The target is an RNA polymerase sigma-70 factor from Bacteroidales, possibly just one domain of it.

Target sequence: MQIYFNRFYEKNILRFTNFACSYVKQRDIAEDIVSDSFVVFLKQLHYLDLNSNLEGYCLTIIKNKSLDYLRQQELHYRAISNMQSAALSAIRLNITSLEACNPSEVFSNEIKQIIKETMNDLGPRTSEVFTLSRLKNKTHKEIAKHLSISIKGVEFHISKALSLLRERLKDYYR

Starting binder: SKREARKRLYRELIEALVALEEEENRLIRASESEEDKARIREIARIAWDRSIRIYEQRVRAVEAA

Backbone model:
């Protein structure tokens, strides 16, 4: 069994910090939230299914701690009563936005965009072969027959597609 | 400051866990049996949990100062 902690940490620490900072607006606060959240994640890591969405799990912890911070900020500004309404409104909007956030999907749009761009760059024949193989579950023989090309040609297109995807997704699958 | 001390302790924890992962991987690769590999993984898990407990104790000491 292989442990992926160092790769997971290096891949995600900046992305997690940027996520938290987009809501709490202060980088040092975001760093504290992320480090506290990551320690919670580390305590659970050996009991988690490594095939599950580990980034989503860690982002859920970050979301909850960021909400705790924002709610405490809201209470603080209400208590001083002379707070400018714009600042209080901004905090409330950040709370509402973060409550609506689905942590399991935070990074999925990046992956979808990279795949889309890669399919476009591969050209129509390679993209078609890859789609038939990976999305339609056709065997190489079935693809070869369907497209009237050799099995070797099918293998070439699949290898080309996987090589380019691997390169462009390297930060997600190290 | 307390904040700088907490940051240093966090960095030390991360470095310790990275080193632990590297050593565990080395020992697993050198092992000839699944029984030995299982023993190595259990020892590593115990060391991992202990490293986190030590970190938490040190952070509490900094915050209480």
């Amino acid at each position: 069994m292989q442990i992926y902690f160092n790769r997971f940490y290096e891949k995600n620490i900046l992305r997690f910090t940027n996520f938290a900072c987009s809501y709490v607006k202060q980088r040092d606060i975001a760093e504290d939230i992320v480090s506290d959240s990551f320690v919670v994640f580390l305590k659970q890591l050996h009991y988690l299914d490594l095939n599950s969405n580990l980034e989503g799990y860690c982002l859920t912890i970050i979301k909850n701690k960021s909400l705790d911070y924002l709610r405490q900020q809201e209470l603080h500004y209400r208590a001083i009563s002379n707070m400018q309404s714009a600042a209080l409104s901004a905090i409330r909007l950040n709370i509402t936005s973060l409550e609506a956030c689905n942590p399991s999907e935070v990074f999925s749009n990046e992956i979808k965009q990279i795949i889309k761009e890669t399919m476009n760059d591969l050209g129509p024949r390679t993209s078609e072969v890859f789609t038939l193989s990976r999305l339609k579950n056709k065997t190489h023989k079935e693809i070869a027959k369907h497209l009237s090309i050799s099995i070797k040609g099918v293998e070439f297109h699949i290898s080309k597609a996987l090589s380019l995807l691997r390169e462009r997704l390297k930060d997600y699958y190290r | 400051s307390k904040r700088e001390a907490r940051k240093r302790l966090y960095r030390e924890l991360i470095e310790a866990l990275v080193a632990l992962e590297e050593e565990e991987n080395r020992l697993i690769r050198a092992s000839e049996s699944e029984e030995d590999k299982a023993r190595i993984r259990e020892i590593a898990r115990i060391a991992w949990d202990r490293s986190i407990r030590i970190y938490e104790q040190r952070v509490r000491a900094v915050e209480a100062a």

Every structure and outcome here is a computed prediction, with no experiment behind it.

Is predicted binding better or worse with I52L+Y55W than with the template, the best binder so far? Worse. In the binder's second helix, I52 rests against the target's L42 and K43, and Y55 against its V39. The variant cannot be placed with confidence. A differently branched side chain or a larger ring may fit poorly here, but this trial cannot say which.

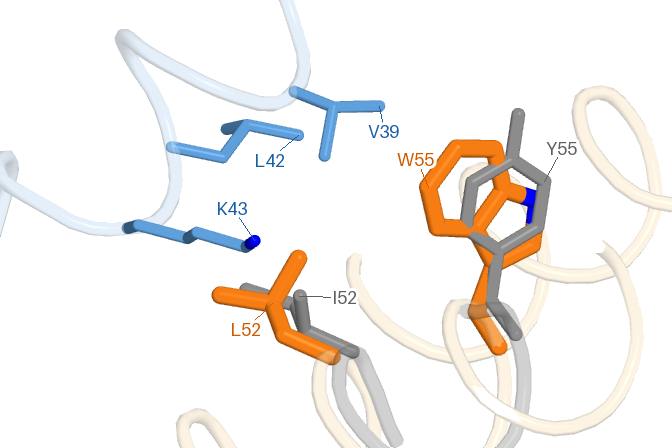
I52L+Y55W beside target V39, L42 and K43, with old side chains in gray, new ones in orange and target residues in blue. Here and below, any dashes link polar atoms that lie close in one sampled model; the text goes by what most predictions agree on, which may be fewer bonds.

Is R3Y expected to increase the binder's affinity for the target? No; essentially no change is expected. R3, early in the first helix, forms a salt bridge with target D32. Tyrosine instead lies against target D28 and D32 and hydrogen-bonds to E31, apparently an even trade. The template stays.

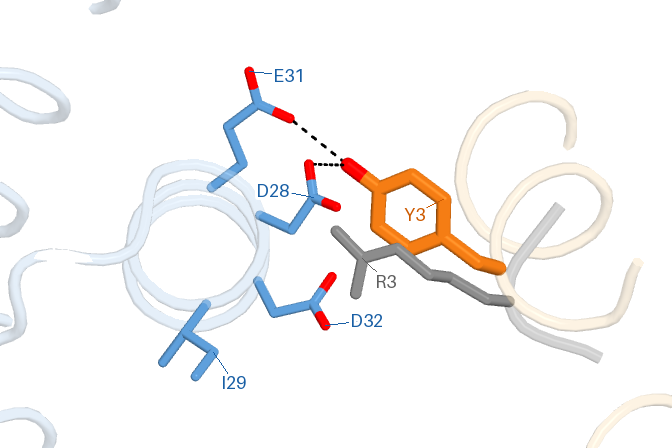
R3Y beside target D28, I29, E31 and D32.

Is predicted binding impaired by Y10F? Not at all; it's enhanced. Binder Y10 touches the target's S35 and V39, while phenylalanine also reaches its Y9 and F38. Shedding the hydroxyl probably lets the ring settle into this largely hydrophobic patch. Although binder E21 loses a hydrogen bond to the backbone of target Y4, the change joins the template.

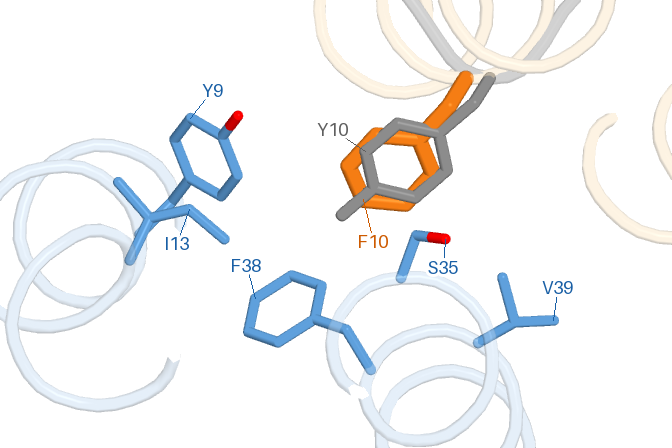
Y10F among target Y9, I13, S35, F38 and V39.

Would the E21V variant be expected to bind less well than the template? Yes, less well. E21, in the first helix, leans on target Y4 and F5 and hydrogen-bonds to the backbone of F5 and N6. Valine is shorter and its side chain cannot make such bonds, which may be why no reliable complex emerges.

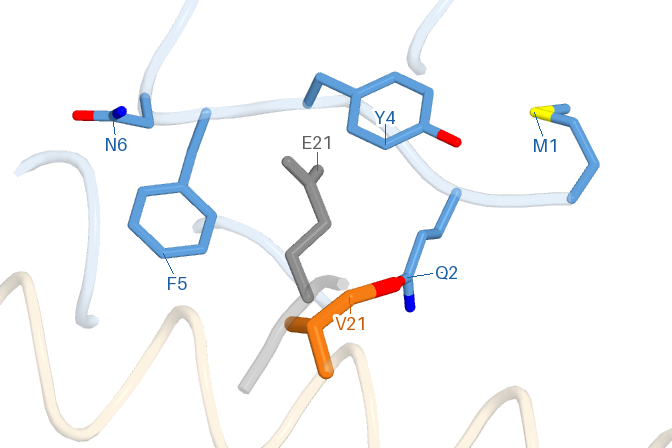
E21V near target Y4, F5 and N6.

Does R3K make modelled binding better or worse? Worse. Lysine, like the template's arginine, touches target D28 and forms a salt bridge with D32. The contacts do not explain the drop, but keeping the charge is evidently not enough.

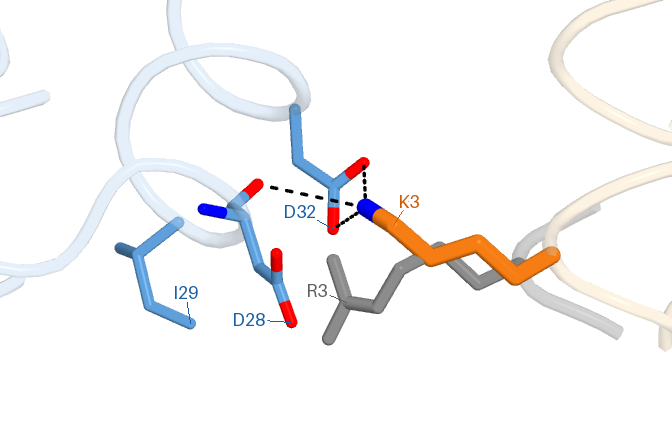
R3K beside target D28, I29 and D32.

Is L13N expected to raise affinity? No; a large decrease is expected. Binder L13 only grazes the target's V39 and L42, yet with asparagine the binding arrangement becomes uncertain. Leucine may shield this hydrophobic surface or support the binder's own fold, both jobs that suit a small polar amide poorly.

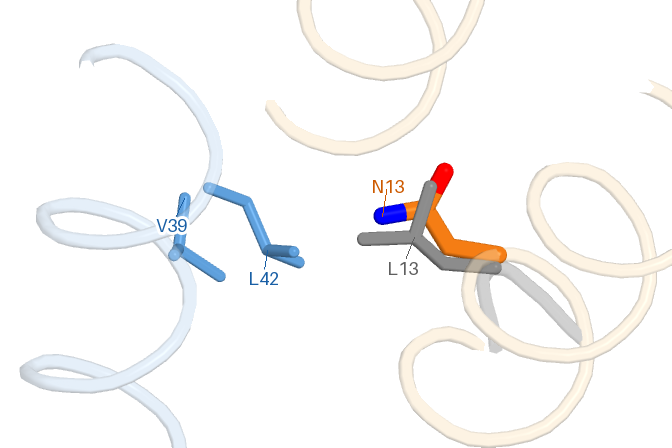
L13N near target V39 and L42.

Does R3Y+E12L impair predicted binding? No, it enhances it, and both changes enter the template. Tyrosine gives up the salt bridge to target D32 but spreads across D28, I29 and D32, and binder R6 now presses against D32 too. Binder position 12 has no lasting target contact before or after. R3Y alone was neutral, but that was before Y10F, so neither change can claim the gain.

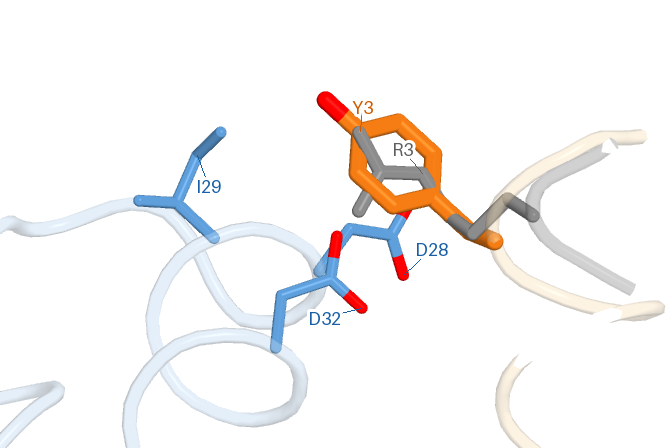
R3Y, from the R3Y+E12L variant, against target D28, I29 and D32.

Would the Y55K+E56M variant be predicted to bind less well than the template? Yes, far less well, with no dependable placement on the target. Binder Y55 and E56 both touch target V39, and E56 forms a salt bridge with target K43. The pair removes a ring and an acid while adding a positive charge near that lysine; any of these could contribute.

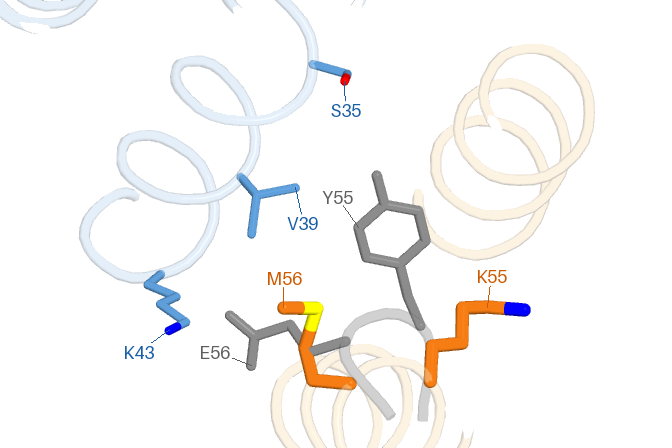
Y55K+E56M laid onto the earlier design's pose, near target S35, V39 and K43.

Is computed binding better or worse with R6N+R45Q? Worse. Binder R6 forms salt bridges with target D32 and D36 and a hydrogen bond with S35, whereas asparagine holds no steady contact. In the second helix, Q45 touches target H46 just as R45 does. Small gains at binder Y3 and E56 do not compensate. Losing R6 is the likelier cause, though it is not isolated here.

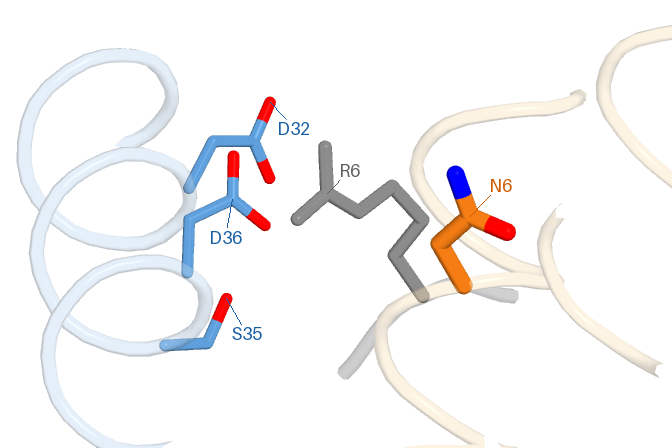
R6N, from the R6N+R45Q variant, near target D32, S35 and D36.

Is I14W+N25Y expected to increase affinity? No; a steep decrease is expected. Binder I14 nestles against target Y9 and F38, while binder N25 just brushes target Q2. With the larger rings, the complex is no longer confidently modelled. Tryptophan may overcrowd the aromatic patch, but the tyrosine could share the blame.

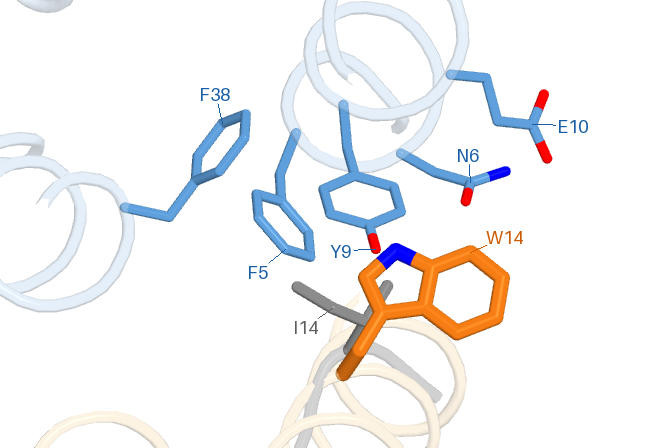
I14W, from the I14W+N25Y variant, among target F5, N6, Y9, E10 and F38.

Is predicted binding impaired by R6A? Yes, severely, and no trustworthy binding position remains. Alanine has neither the reach nor the charge to engage target D32, S35 and D36. Because this change comes alone, it points to the binder's arginine as an anchor on that acidic stretch.

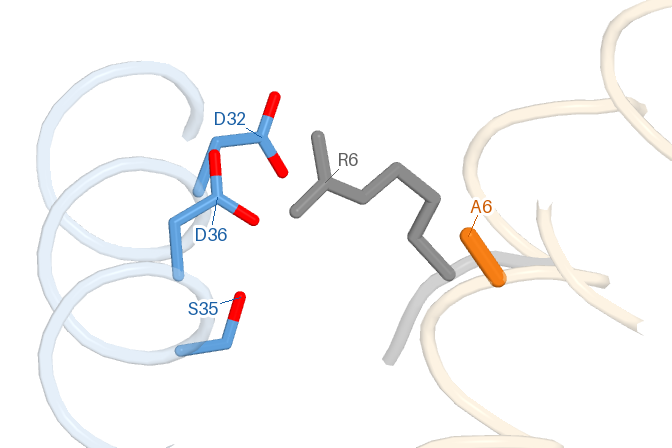
R6A facing target D32, S35 and D36.

Would the V18S variant be expected to bind less well than the template? No, it would bind better, and it becomes the template. V18, in the first helix, sits against target F5 and N6. Serine gives up the F5 contact but hydrogen-bonds to N6, suggesting that a small polar partner suits this amide better than a hydrophobic one.

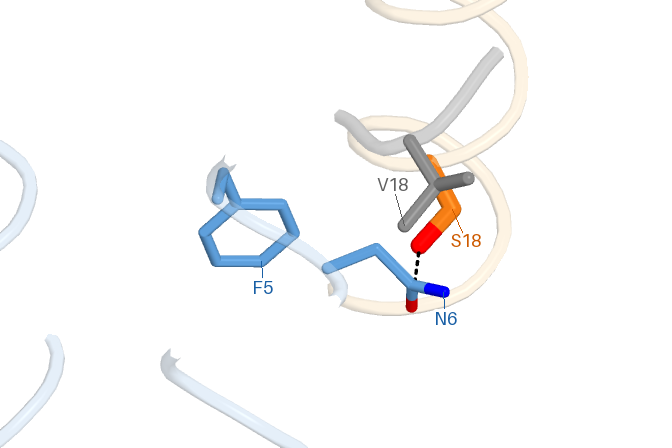
V18S beside target F5 and N6.

Is modelled binding better or worse with R45E+Y55F? Much worse. Binder position 45 still touches target H46, and position 55 still touches target V39. The losses appear on the other helix: binder Y3 leaves target I29, and binder R6 loses its packing against D32 and its hydrogen bond to S35. The reversed charge or the missing hydroxyl may shift the binder, but the local contacts do not reveal which.

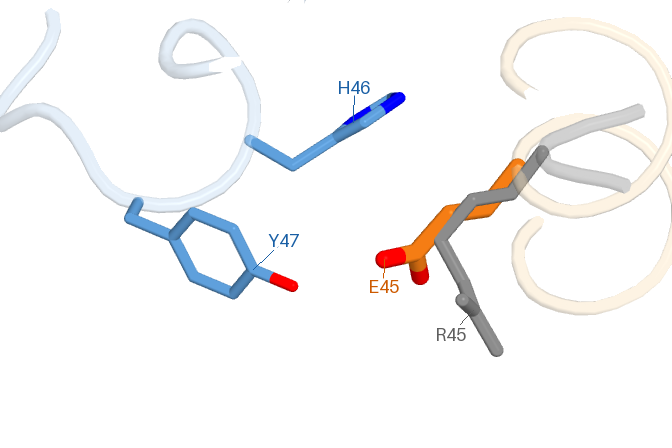
R45E, from the R45E+Y55F variant, near target H46 and Y47.

Is R6G+F10K expected to strengthen binding? No; a large drop is expected, and the variant finds no convincing fit. Glycine removes the salt bridges to target D32 and D36 and tends to loosen a helix. Lysine puts a charge where the binder's ring meets target Y9, S35 and F38. Either might be enough.

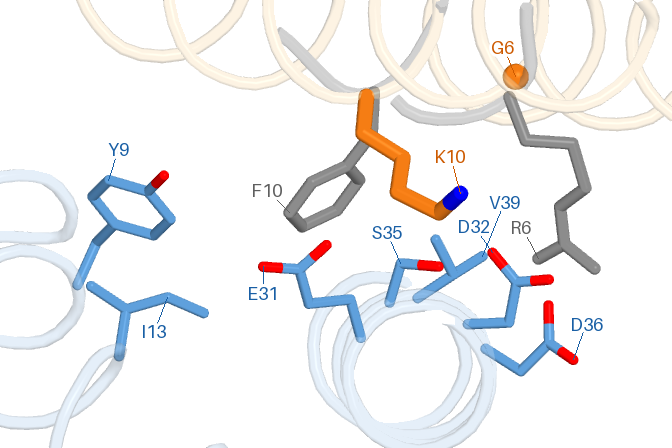
R6G+F10K laid onto the earlier design's pose, near target Y9, D32, S35, D36 and V39.

Does R6Q+K7R impair predicted binding? Yes, greatly, leaving the binder's placement in doubt. Binder K7 forms a salt bridge with target E31, which arginine could in principle keep. Glutamine, however, cannot replace the charge that R6 offers target D32 and D36. That fits the other losses at position 6, although K7R is not tested alone.

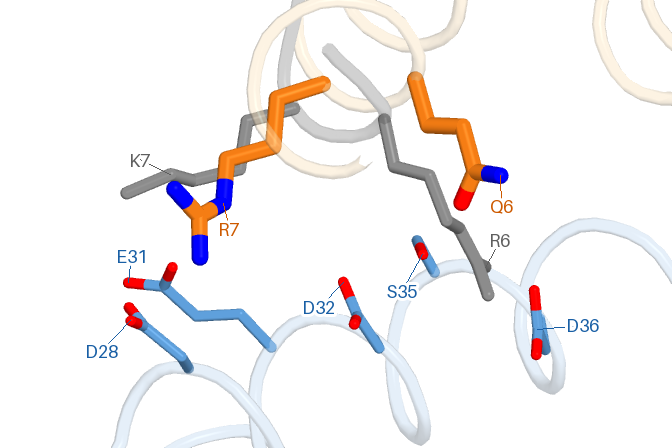
R6Q+K7R near target D28, E31, D32, S35 and D36.

Would the A16R+L17Q variant be predicted to bind less well than the template? No, it would bind better, so both changes are kept. Binder position 16 stays without regular target contact. Binder L17 touches target F5 and L42; glutamine keeps only F5, while binder L13 now settles against L42. This repacking may help, but the contacts neither clearly explain the gain nor assign it to one change.

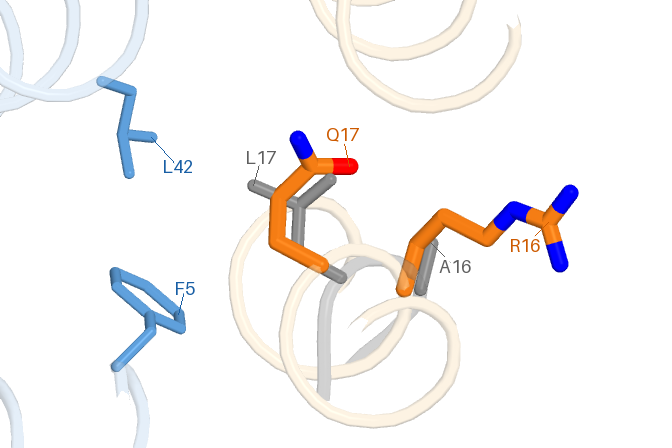
A16R+L17Q near target F5 and L42.

Is predicted binding better or worse with Y3M? Worse. Binder Y3 covers target D28, I29 and D32, whereas methionine touches only D28. Binder K7 gains a salt bridge to D28, but binder R6 loses its packing against D32, its hydrogen bond to S35 and its salt bridge to D36. The ring may help hold R6 in place, so Y3 stays.

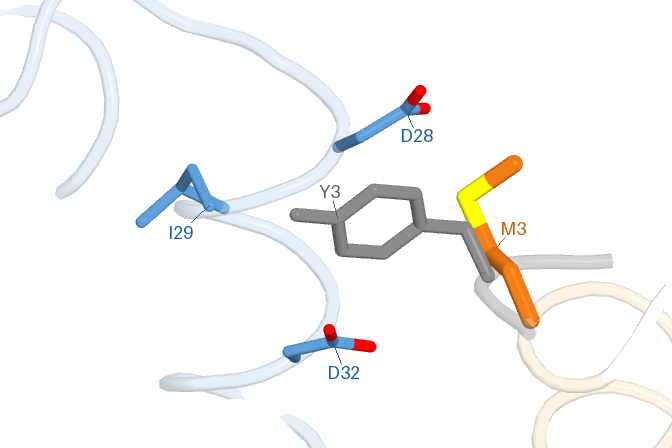
Y3M beside target D28, I29 and D32.

The best design carries R3Y+Y10F+E12L+A16R+L17Q+V18S. It has a confidently modelled interface and is predicted to bind far better than the starting binder.

Final binder: SKYEARKRLFRLLIERQSALEEEENRLIRASESEEDKARIREIARIAWDRSIRIYEQRVRAVEAA

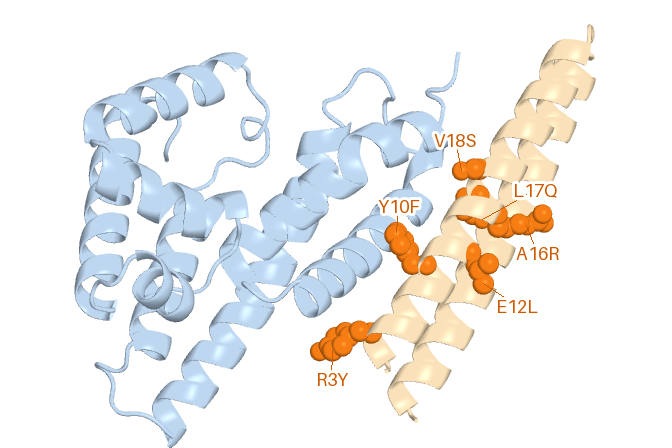
The final complex, with the target in pale blue, the binder in pale orange and side chains that differ from the start as orange spheres.

The predictions favor a binder that meets the target's acidic stretch with R6, reaching D32, S35 and D36, flanked by K7 on E31 and a tyrosine at position 3. Against the target's hydrophobic face, around F5, Y9, F38 and L42, they favor phenylalanine at binder position 10 and leucine at 13, with I14 retained and glutamine accepted at 17. Near target F5 and N6, they favor hydrogen bonding from a small serine at 18 and a longer glutamate at 21.

The binder's second helix fares best as it began: R45 on target H46, W48 (never varied) across F5, L42, L45 and H46, I52 on L42 and K43, Y55 on V39, and E56 paired with K43. The predictions argue against replacing R6 with a neutral residue, putting asparagine at 13 or valine at 21, and using lysine or methionine at 3. Extra bulk at 14, lysine at 10 and changes to Y55 also look risky, though each is seen only alongside another change.